Designing a minibinder against a transposase IS200-like domain-containing protein from Pseudomonadota

Target sequence: MSRLPRIVLPGVPHHVTQRGNRRERTFFEEGDYALYLDLLADAAVRHGVAIWSYCLMPNHVHIVAVPRDEDALGRTFRHVHRHYTGYVNARMRVTGHLWQGRFSSVAMDEVHLFAAFRYVALNPVRARLVRRAEDWQWSSTRALIAGADDRVVTVAPTLERIGDFAAFLGEDFDEAFTYAALRKAETLGRPIGSAAWLEEMERATGRKLTPSKRGRKPSEIRG

Starting binder sequence: DLRRRAAELLLRAAMSRDPEEVFRLLDEAERLQRRSGSTGSTSRAVREQIEELREAVRSGDPEVIEEAASRLRLAGMALMIEAARQ

Predicted structure:
């Protein structure tokens, strides 16, 4: 049982991440990336998760995922990571933990979702693996630019919001502030959004989602 | 041992862009499977996926080939994991 409340908001996009143990590689050859995507495609359909964006980096993964119910993310990513880890360990004749702990998931409002689409797609460029995001074959960027689903990603929800994905990636953007917020939310594991959005999600789920406010008078807390 | 080697060949076949290499790798993997004496659901699934990829490659359709290759990678993964147990 988790010490922190696991917060999954059905029907809401989540930024899902998982990192290699000690920041070491988790993908070693093209077949490893392909297999992870095969597993993700199968598990997502089976357990009711829509994938709106993904990027497999050499030592971590970024996925924008929308769960049908509160258990869908856990069932999907536990399945994928357990089988992928078993495969890598078997193939490389090693034992132990491939990943640093369990996956992180962070529900997002629309503003942070737009930031996440850019963050995920541009990660291989920031990591200097490729010069253009569409040159990284282990991400959904090619599908999003082409406007056609691949085996993992459904493009319509993203493209209805953004339109021309290539143009979107080319826009000026204050990356330092927005990406820092996404990275911090990954560590905290709580929904990220406007105060108004968080209050709306609290009403819909019955869960406390806003952090306690420092220095606030107790009378401002409604129970 | 033979199942592990078969799994490695299946995974290579599923990533190959050369139809002749695909057929060669699948033929050798199938031979190793027969020699292993394996029976059961994983062994049956592997044989089915081998034939599906052969048919897909003969079709020449890239989408059909990728779908079959994906299923074969999953079957090869299962075989690899089983071979590593015990």
């Amino acid at each position: 049982m988790s010490r922190l409340p696991r917060i999954v908001l059905p029907g809401v996009p989540h930024h899902v991440t998982q990192r290699g143990n000690r920041r070491e590689r988790t993908f070693f050859e093209e077949g490893d990336y392909a297999l992870y995507l095969d597993l993700l495609a199968d598990a997502a359909v089976r357990h009711g998760v829509a994938i709106w964006s993904y990027c497999l980096m050499p030592n971590h993964v970024h996925i924008v995922a929308v769960p049908r119910d509160e258990d869908a993310l856990g069932r999907t990513f536990r399945h994928v990571h357990r089988h992928y880890t078993g495969y890598v360990n078997a193939r490389m004749r090693v034992t132990g933990h491939l990943w640093q702990g369990r996956f992180s998931s962070v529900a997002m409002d629309e503003v942070h979702l737009f930031a996440a689409f850019r963050y995920v797609a541009l990660n291989p460029v920031r990591a200097r693996l490729v010069r253009r995001a569409e040159d990284w074959q282990w991400s959904s960027t090619r599908a999003l630019i082409a406007g056609a689903d691949d085996r993992v990603v459904t493009v319509a929800p993203t493209l209805e919001r953004i339109g021309d994905f290539a143009a979107f990636l080319g826009e000026d953007f204050d990356e330092a502030f927005t990406y820092a917020a996404l990275r911090k939310a990954e560590t905290l594991g709580r929904p990220i959004g406007s105060a108004a959005w968080l209050e709306e999600m609290e009403r819909a789920t019955g869960r406390k989602l806003t952090p306690s406010k420092r220095g606030r008078k107790p009378s401002e807390i409604r129970g | 041992d033979l199942r592990r080697r078969a799994a490695e060949l299946l995974l290579r076949a599923a990533m190959s862009r050369d139809p002749e290499e695909v057929f060669r790798l699948l033929d050798e993997a199938e031979r190793l499977q027969r020699r292993s004496g394996s029976t059961g659901s994983t062994s049956r699934a592997v044989r089915e996926q081998i034939e599906e990829l052969r048919e897909a490659v003969r079709s020449g359709d890239p989408e059909v080939i990728e779908e079959a290759a994906s299923r074969l990678r999953l079957a090869g993964m299962a075989l690899m994991i089983e071979a590593a147990r015990q």

All structures and outcomes described here come from a predictive model, not from measurement, and real binding may differ.

Round 1. The predicted effect of L2E on binding was detrimental. L2, at the start of the binder's first helix, had no steady contact with the target, yet with glutamate there the model could no longer place the binder reliably. No lost contact explained this, and the starting design remained the current lead.

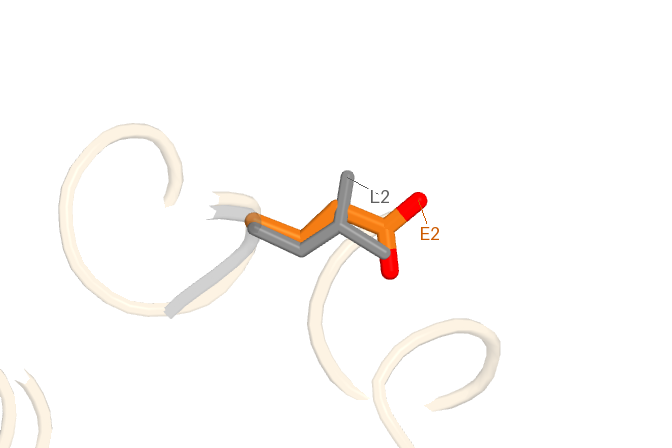
L2E laid onto the starting pose, with the old side chain gray and the new one orange; target residues, blue in these close-ups, are too distant to appear. Throughout, dashed lines are the polar contacts of just the one model drawn; only those that persist from model to model count as bonds in the text.

Round 2. The A7S variant was predicted to lose affinity. A7, also in helix 1, made no lasting contact with the target, and the serine variant had no well-defined binding position. Serine is more polar than alanine and less inclined to form a helix, so the cost may have arisen within the binder itself. The swap was dropped.

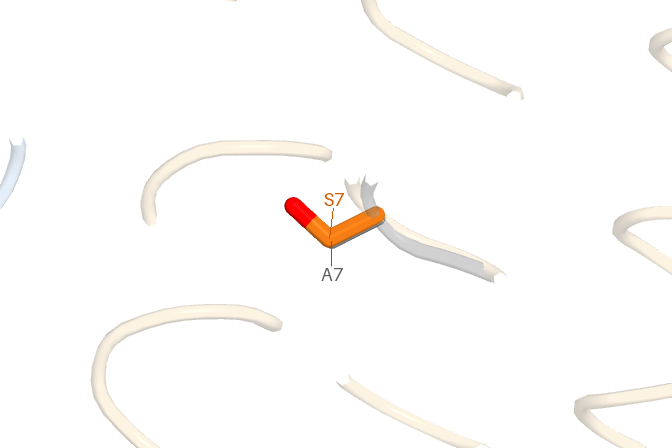
A7S laid onto the starting pose, with no target residue near enough to draw.

Round 3. In the model, S70V appeared to leave the binder worse at binding the target. S70, in helix 4, had formed hydrogen bonds with the target's D38 and R151; with valine, the placement of the binder became uncertain. Valine has no hydroxyl and cannot make those bonds, and a greasy, branched group was probably a poor neighbor for two charged side chains. Serine stayed.

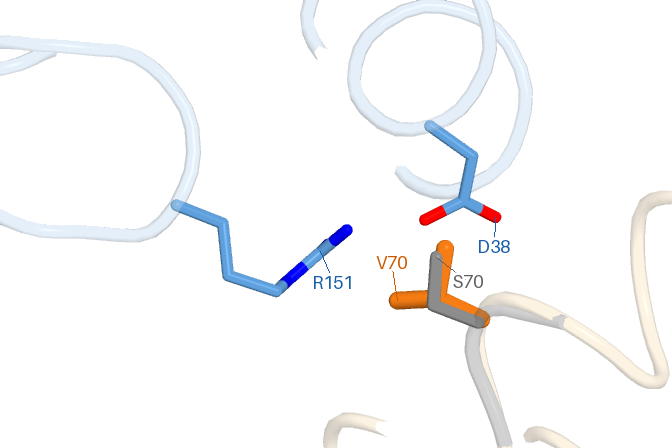
S70V laid onto the starting pose, beside the target's D38 and R151.

Round 4. Relative to the current lead, M77A was predicted to make the binder more potent. From helix 4, M77 had rested against the target's L35, L39, H83 and Y87, whereas alanine reached only L35 and Y87. Touching more residues does not guarantee a better fit: methionine may have been too bulky here, while a single methyl group could let the helix sit comfortably. This variant became the current lead.

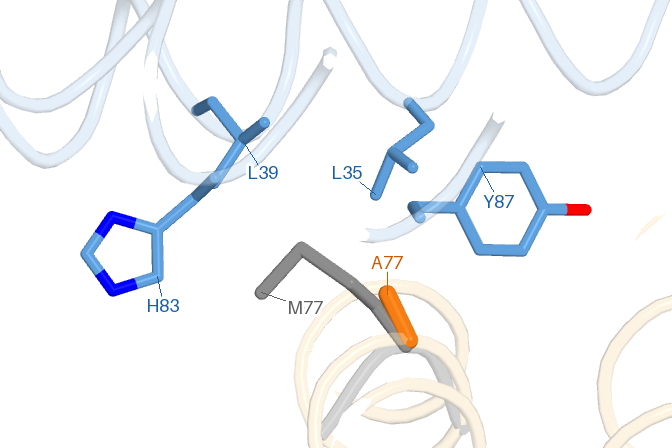
M77A with the target's L35, L39, H83 and Y87.

Round 5. The computed effect of S41P/L74I/A78D on binding was strongly favorable. Position 41, in helix 3, had no stable target contact before or after. In helix 4, I74 lay against the target's D38 and L39, as leucine had. The new interaction came from position 78, where alanine had made no steady contact and aspartate formed a hydrogen bond with the target's H83.

A carboxylate is a good partner for a histidine ring, which made this bond an attractive explanation. However, proline could also have influenced the binder's fold, and with three simultaneous swaps none could be given the credit. All three were carried forward.

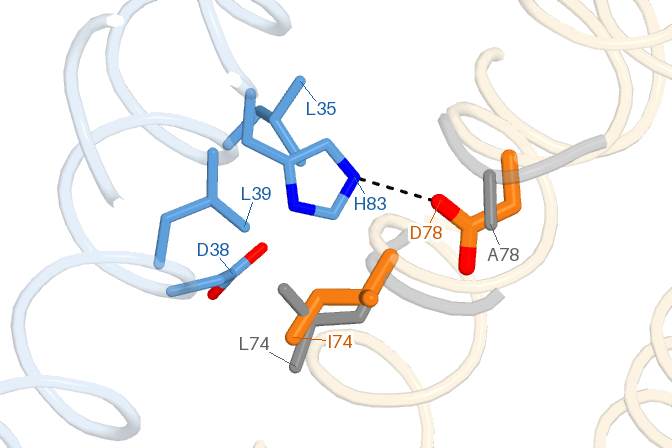
L74I and A78D with the target's L35, D38, L39 and H83.

Round 6. The A77I variant was predicted to lose a great deal of affinity. Isoleucine kept alanine's contacts with the target's L35 and Y87 and added L39, but the binder shifted on the target. The binder's R4 lost its hydrogen bond to the target's A90 backbone and its packing against R93, while the binder's M15 left the target's E30 and met D38.

The shift also brought like charges together: the binder's R17 approached the target's R151, and the binder's E66 approached the target's D42. As with methionine, the likely problem was too much bulk at position 77, here with consequences across the interface. Alanine was retained.

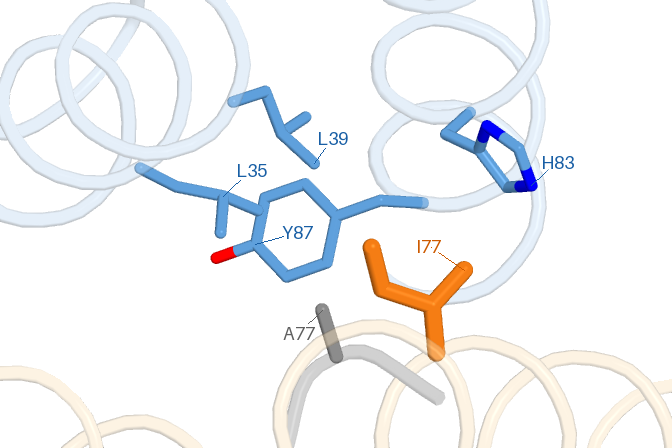
A77I with the target's L35, L39, H83 and Y87.

Round 7. In the model, I74L appeared to make the binder better at binding the target. Both residues leaned on the target's D38 and L39, but with leucine restored, the binder's I81 also reached the target's H83. Leucine branches farther from the backbone and suits helices better than isoleucine, which may have improved the seating of helix 4. This reversal became the current lead, and it suggested that the gain in round 5 had come from S41P, A78D or both.

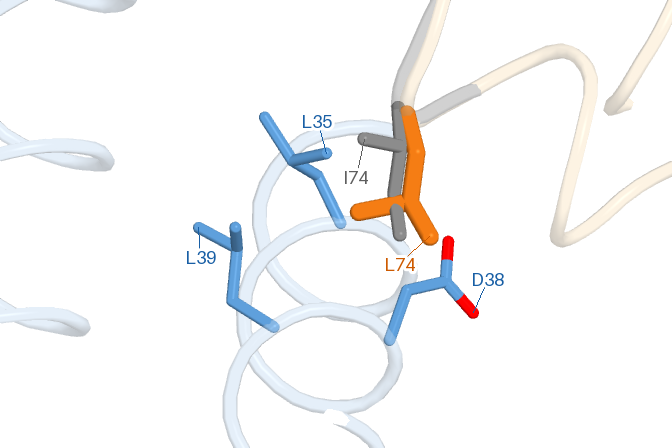
I74L with the target's L35, D38 and L39.

Round 8. E66N was expected to render the binder more potent than the current lead. In the starting design, E66 in helix 4 had formed a salt bridge with the target's R151 while lying near the target's like-charged D38. By this round it only grazed R151, and asparagine made no persistent contact. Removing a poorly paired negative charge near an acidic patch may have helped, though the contacts did not establish a cause. N66 was carried forward.

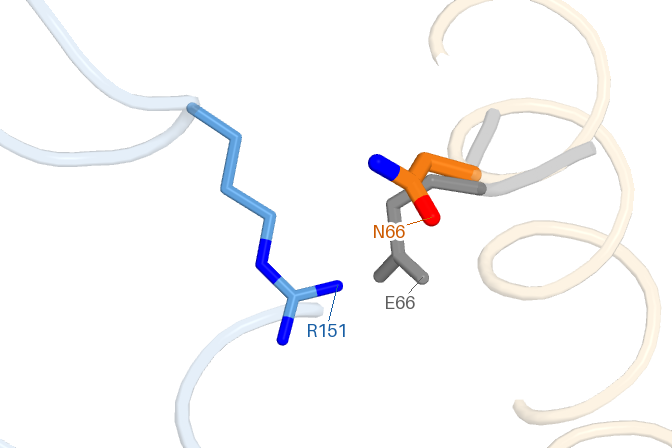
E66N with the target's R151.

Round 9. The predicted effect of R4K/S70L/L74M on binding was severely detrimental. R4, in helix 1, had hydrogen-bonded to the backbone of the target's A90 and R91 and lain against R91 and R93. Lysine kept the R91 interactions and remained near the positive R93, but lost the A90 bond and the R93 packing. Arginine's broad, flat tip can bridge neighboring backbone carbonyls more readily than lysine's single amino group.

Meanwhile, leucine at position 70 replaced serine's hydrogen bond to the target's D38 with packing against D38 and R151. Methionine at position 74 still touched the target's D38 but traded the hydrophobic L39 for the charged D42. Any of these changes could have contributed, and none of the swaps was kept.

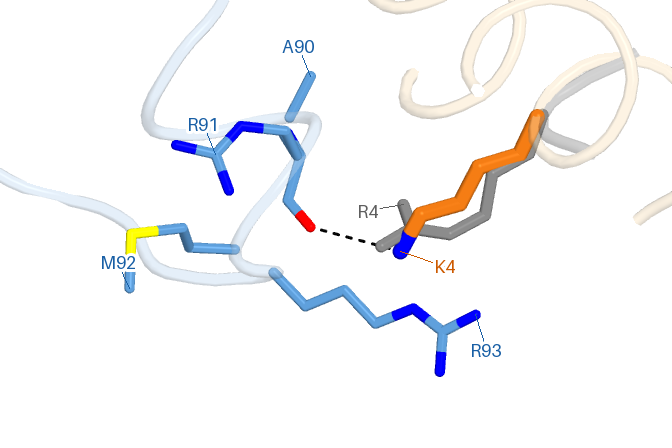
R4K with the target's A90, R91, M92 and R93.

Round 10. The R4L/R17N/R73L variant was predicted to lose much of its affinity, and the model found no dependable arrangement for the complex. R17, in a loop, had merely brushed the target's Q137, but the other two arginines had larger roles. R4 had supplied the backbone hydrogen bonds, and R73, in helix 4, had rested on the target's A34 and formed a salt bridge with D38, despite the nearby positive R151. Leucine can provide neither kind of polar interaction. That was a plausible reason for the loss, although the swaps were not tested separately. The current lead stood.

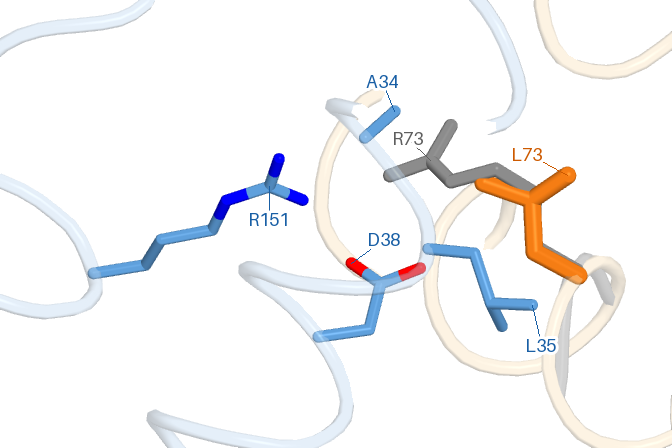
R73L laid onto the current lead's pose, with the target's A34, L35, D38 and R151.

Round 11. In the model, E20D appeared to leave the binder about as good at binding the target as before. The swap shortened a side chain in helix 2 while preserving its charge, and neither version engaged the target consistently. It was not adopted.

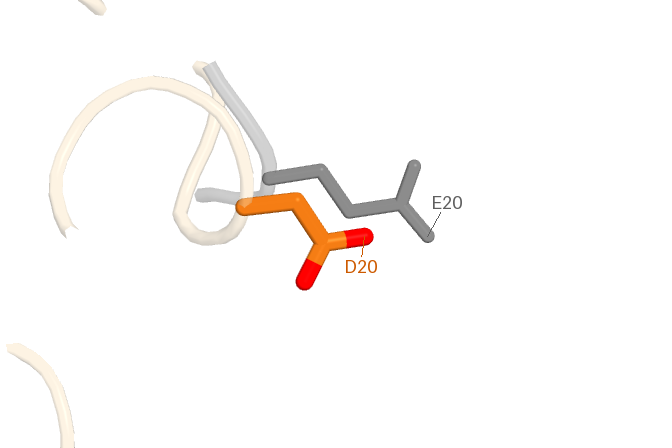
E20D, with no target residue close enough to show.

Round 12. The binder was expected to be roughly as potent with S38L as without it. This loop position in the binder had no regular target contact as either serine or leucine, so the added hydrophobic surface apparently found no partner there. Serine was kept.

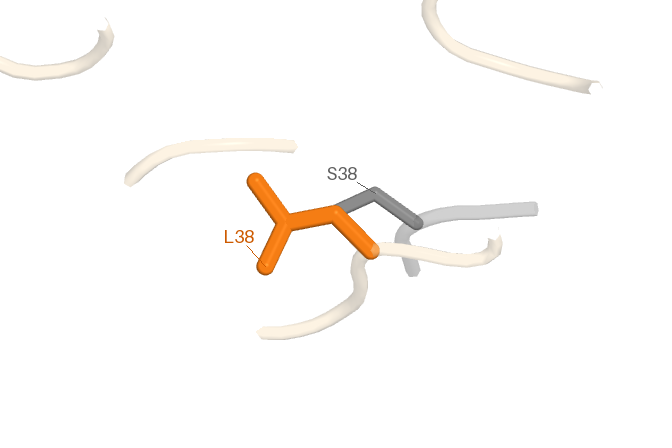
S38L, with no target residue within drawing range.

Round 13. The computed effect of M80V on binding was unfavorable. M80, in helix 4, had nestled against the target's Y87, A90 and R91, and valine touched the same three residues, so the identity of the neighbors did not explain the loss. The longer, flexible methionine may have covered the tyrosine ring and the nonpolar stem of the arginine more fully; valine is also a poorer helix former. M80 stayed.

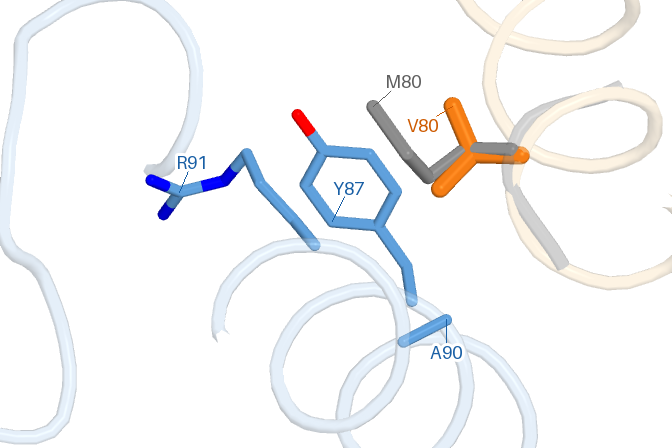
M80V with the target's Y87, A90 and R91.

Round 14. The R17S variant was predicted to keep about the same affinity. Serine gave up the loop arginine's marginal contact with the target's Q137, which seemed to matter little. This pointed toward the swaps at positions 4 and 73 as the likelier causes of the loss in round 10, although asparagine itself was never tried alone at position 17. The current lead was unchanged.

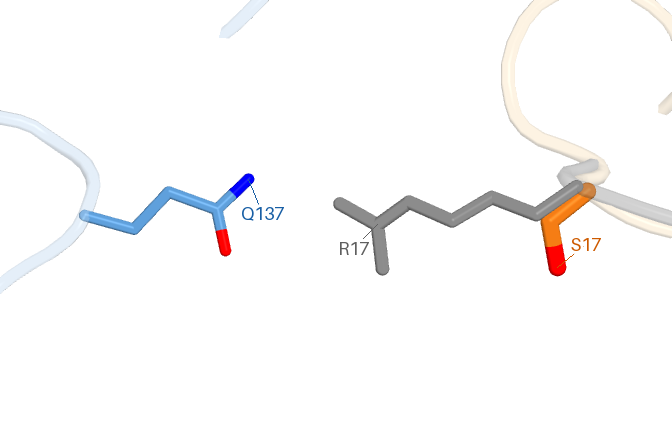
R17S with the target's Q137.

Round 15. In the model, A77M appeared to leave the binder far worse at binding the target. Methionine again reached the target's L39 and H83 in addition to L35 and Y87, but the binder's D78 lost its hydrogen bond to H83. The larger side chain probably crowded that histidine and disturbed the pairing. This might explain why methionine cost more here than in round 4, before D78 was present. Alanine stayed.

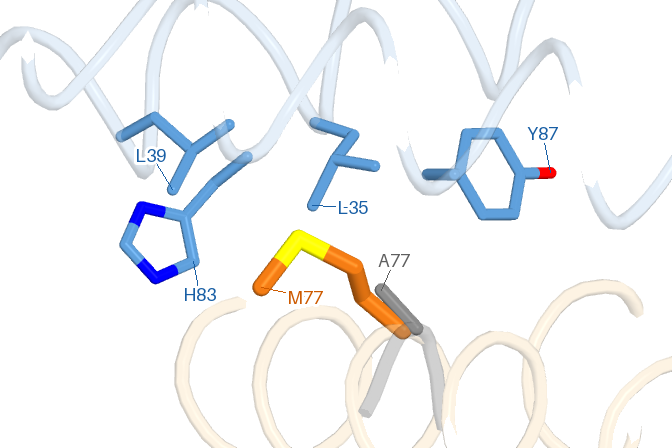
A77M with the target's L35, L39, H83 and Y87.

The best design overall was the one from round 8, which differed from the start by S41P/E66N/M77A/A78D. It was predicted to bind far better than the starting design, and its interface was modelled with confidence.

Final binder sequence: DLRRRAAELLLRAAMSRDPEEVFRLLDEAERLQRRSGSTGPTSRAVREQIEELREAVRSGDPEVINEAASRLRLAGADLMIEAARQ

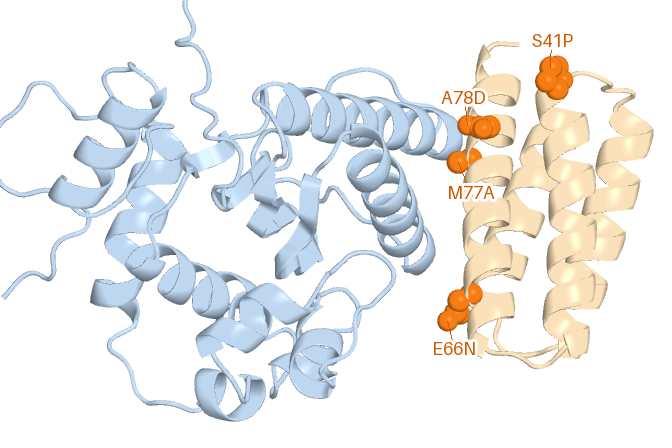
The final complex, with the target pale blue, the binder pale orange and the side chains that differ from the start as orange spheres.

For this target, the predictions favored a closely fitted helix 4 with carefully sized nonpolar side chains. Position 77 did best as a small alanine against the target's L35 and Y87. Leucine suited position 74, against the target's D38 and L39, and methionine suited position 80, against Y87, A90 and R91. The binder's L11, I81 and A84 added packing around the target's H83 to A90 stretch, and M15 covered the target's E30, G31 and A34, although these four were never varied.

Around that packing, the favored design used polar groups with specific partners: S70 and R73 for the target's D38, D78 for its H83, and R4 for the backbone of its A90 and R91. The evidence for R4, R73 and D78 came mainly from combined swaps, so their individual contributions remained uncertain. Neutral asparagine was preferred to glutamate at position 66.

The predictions argued against bulk at binder position 77, nonpolar replacements for S70, and the beta-branched isoleucine at 74 and valine at 80. They also disfavored L2E and A7S, showing that even a position without steady target contact could matter.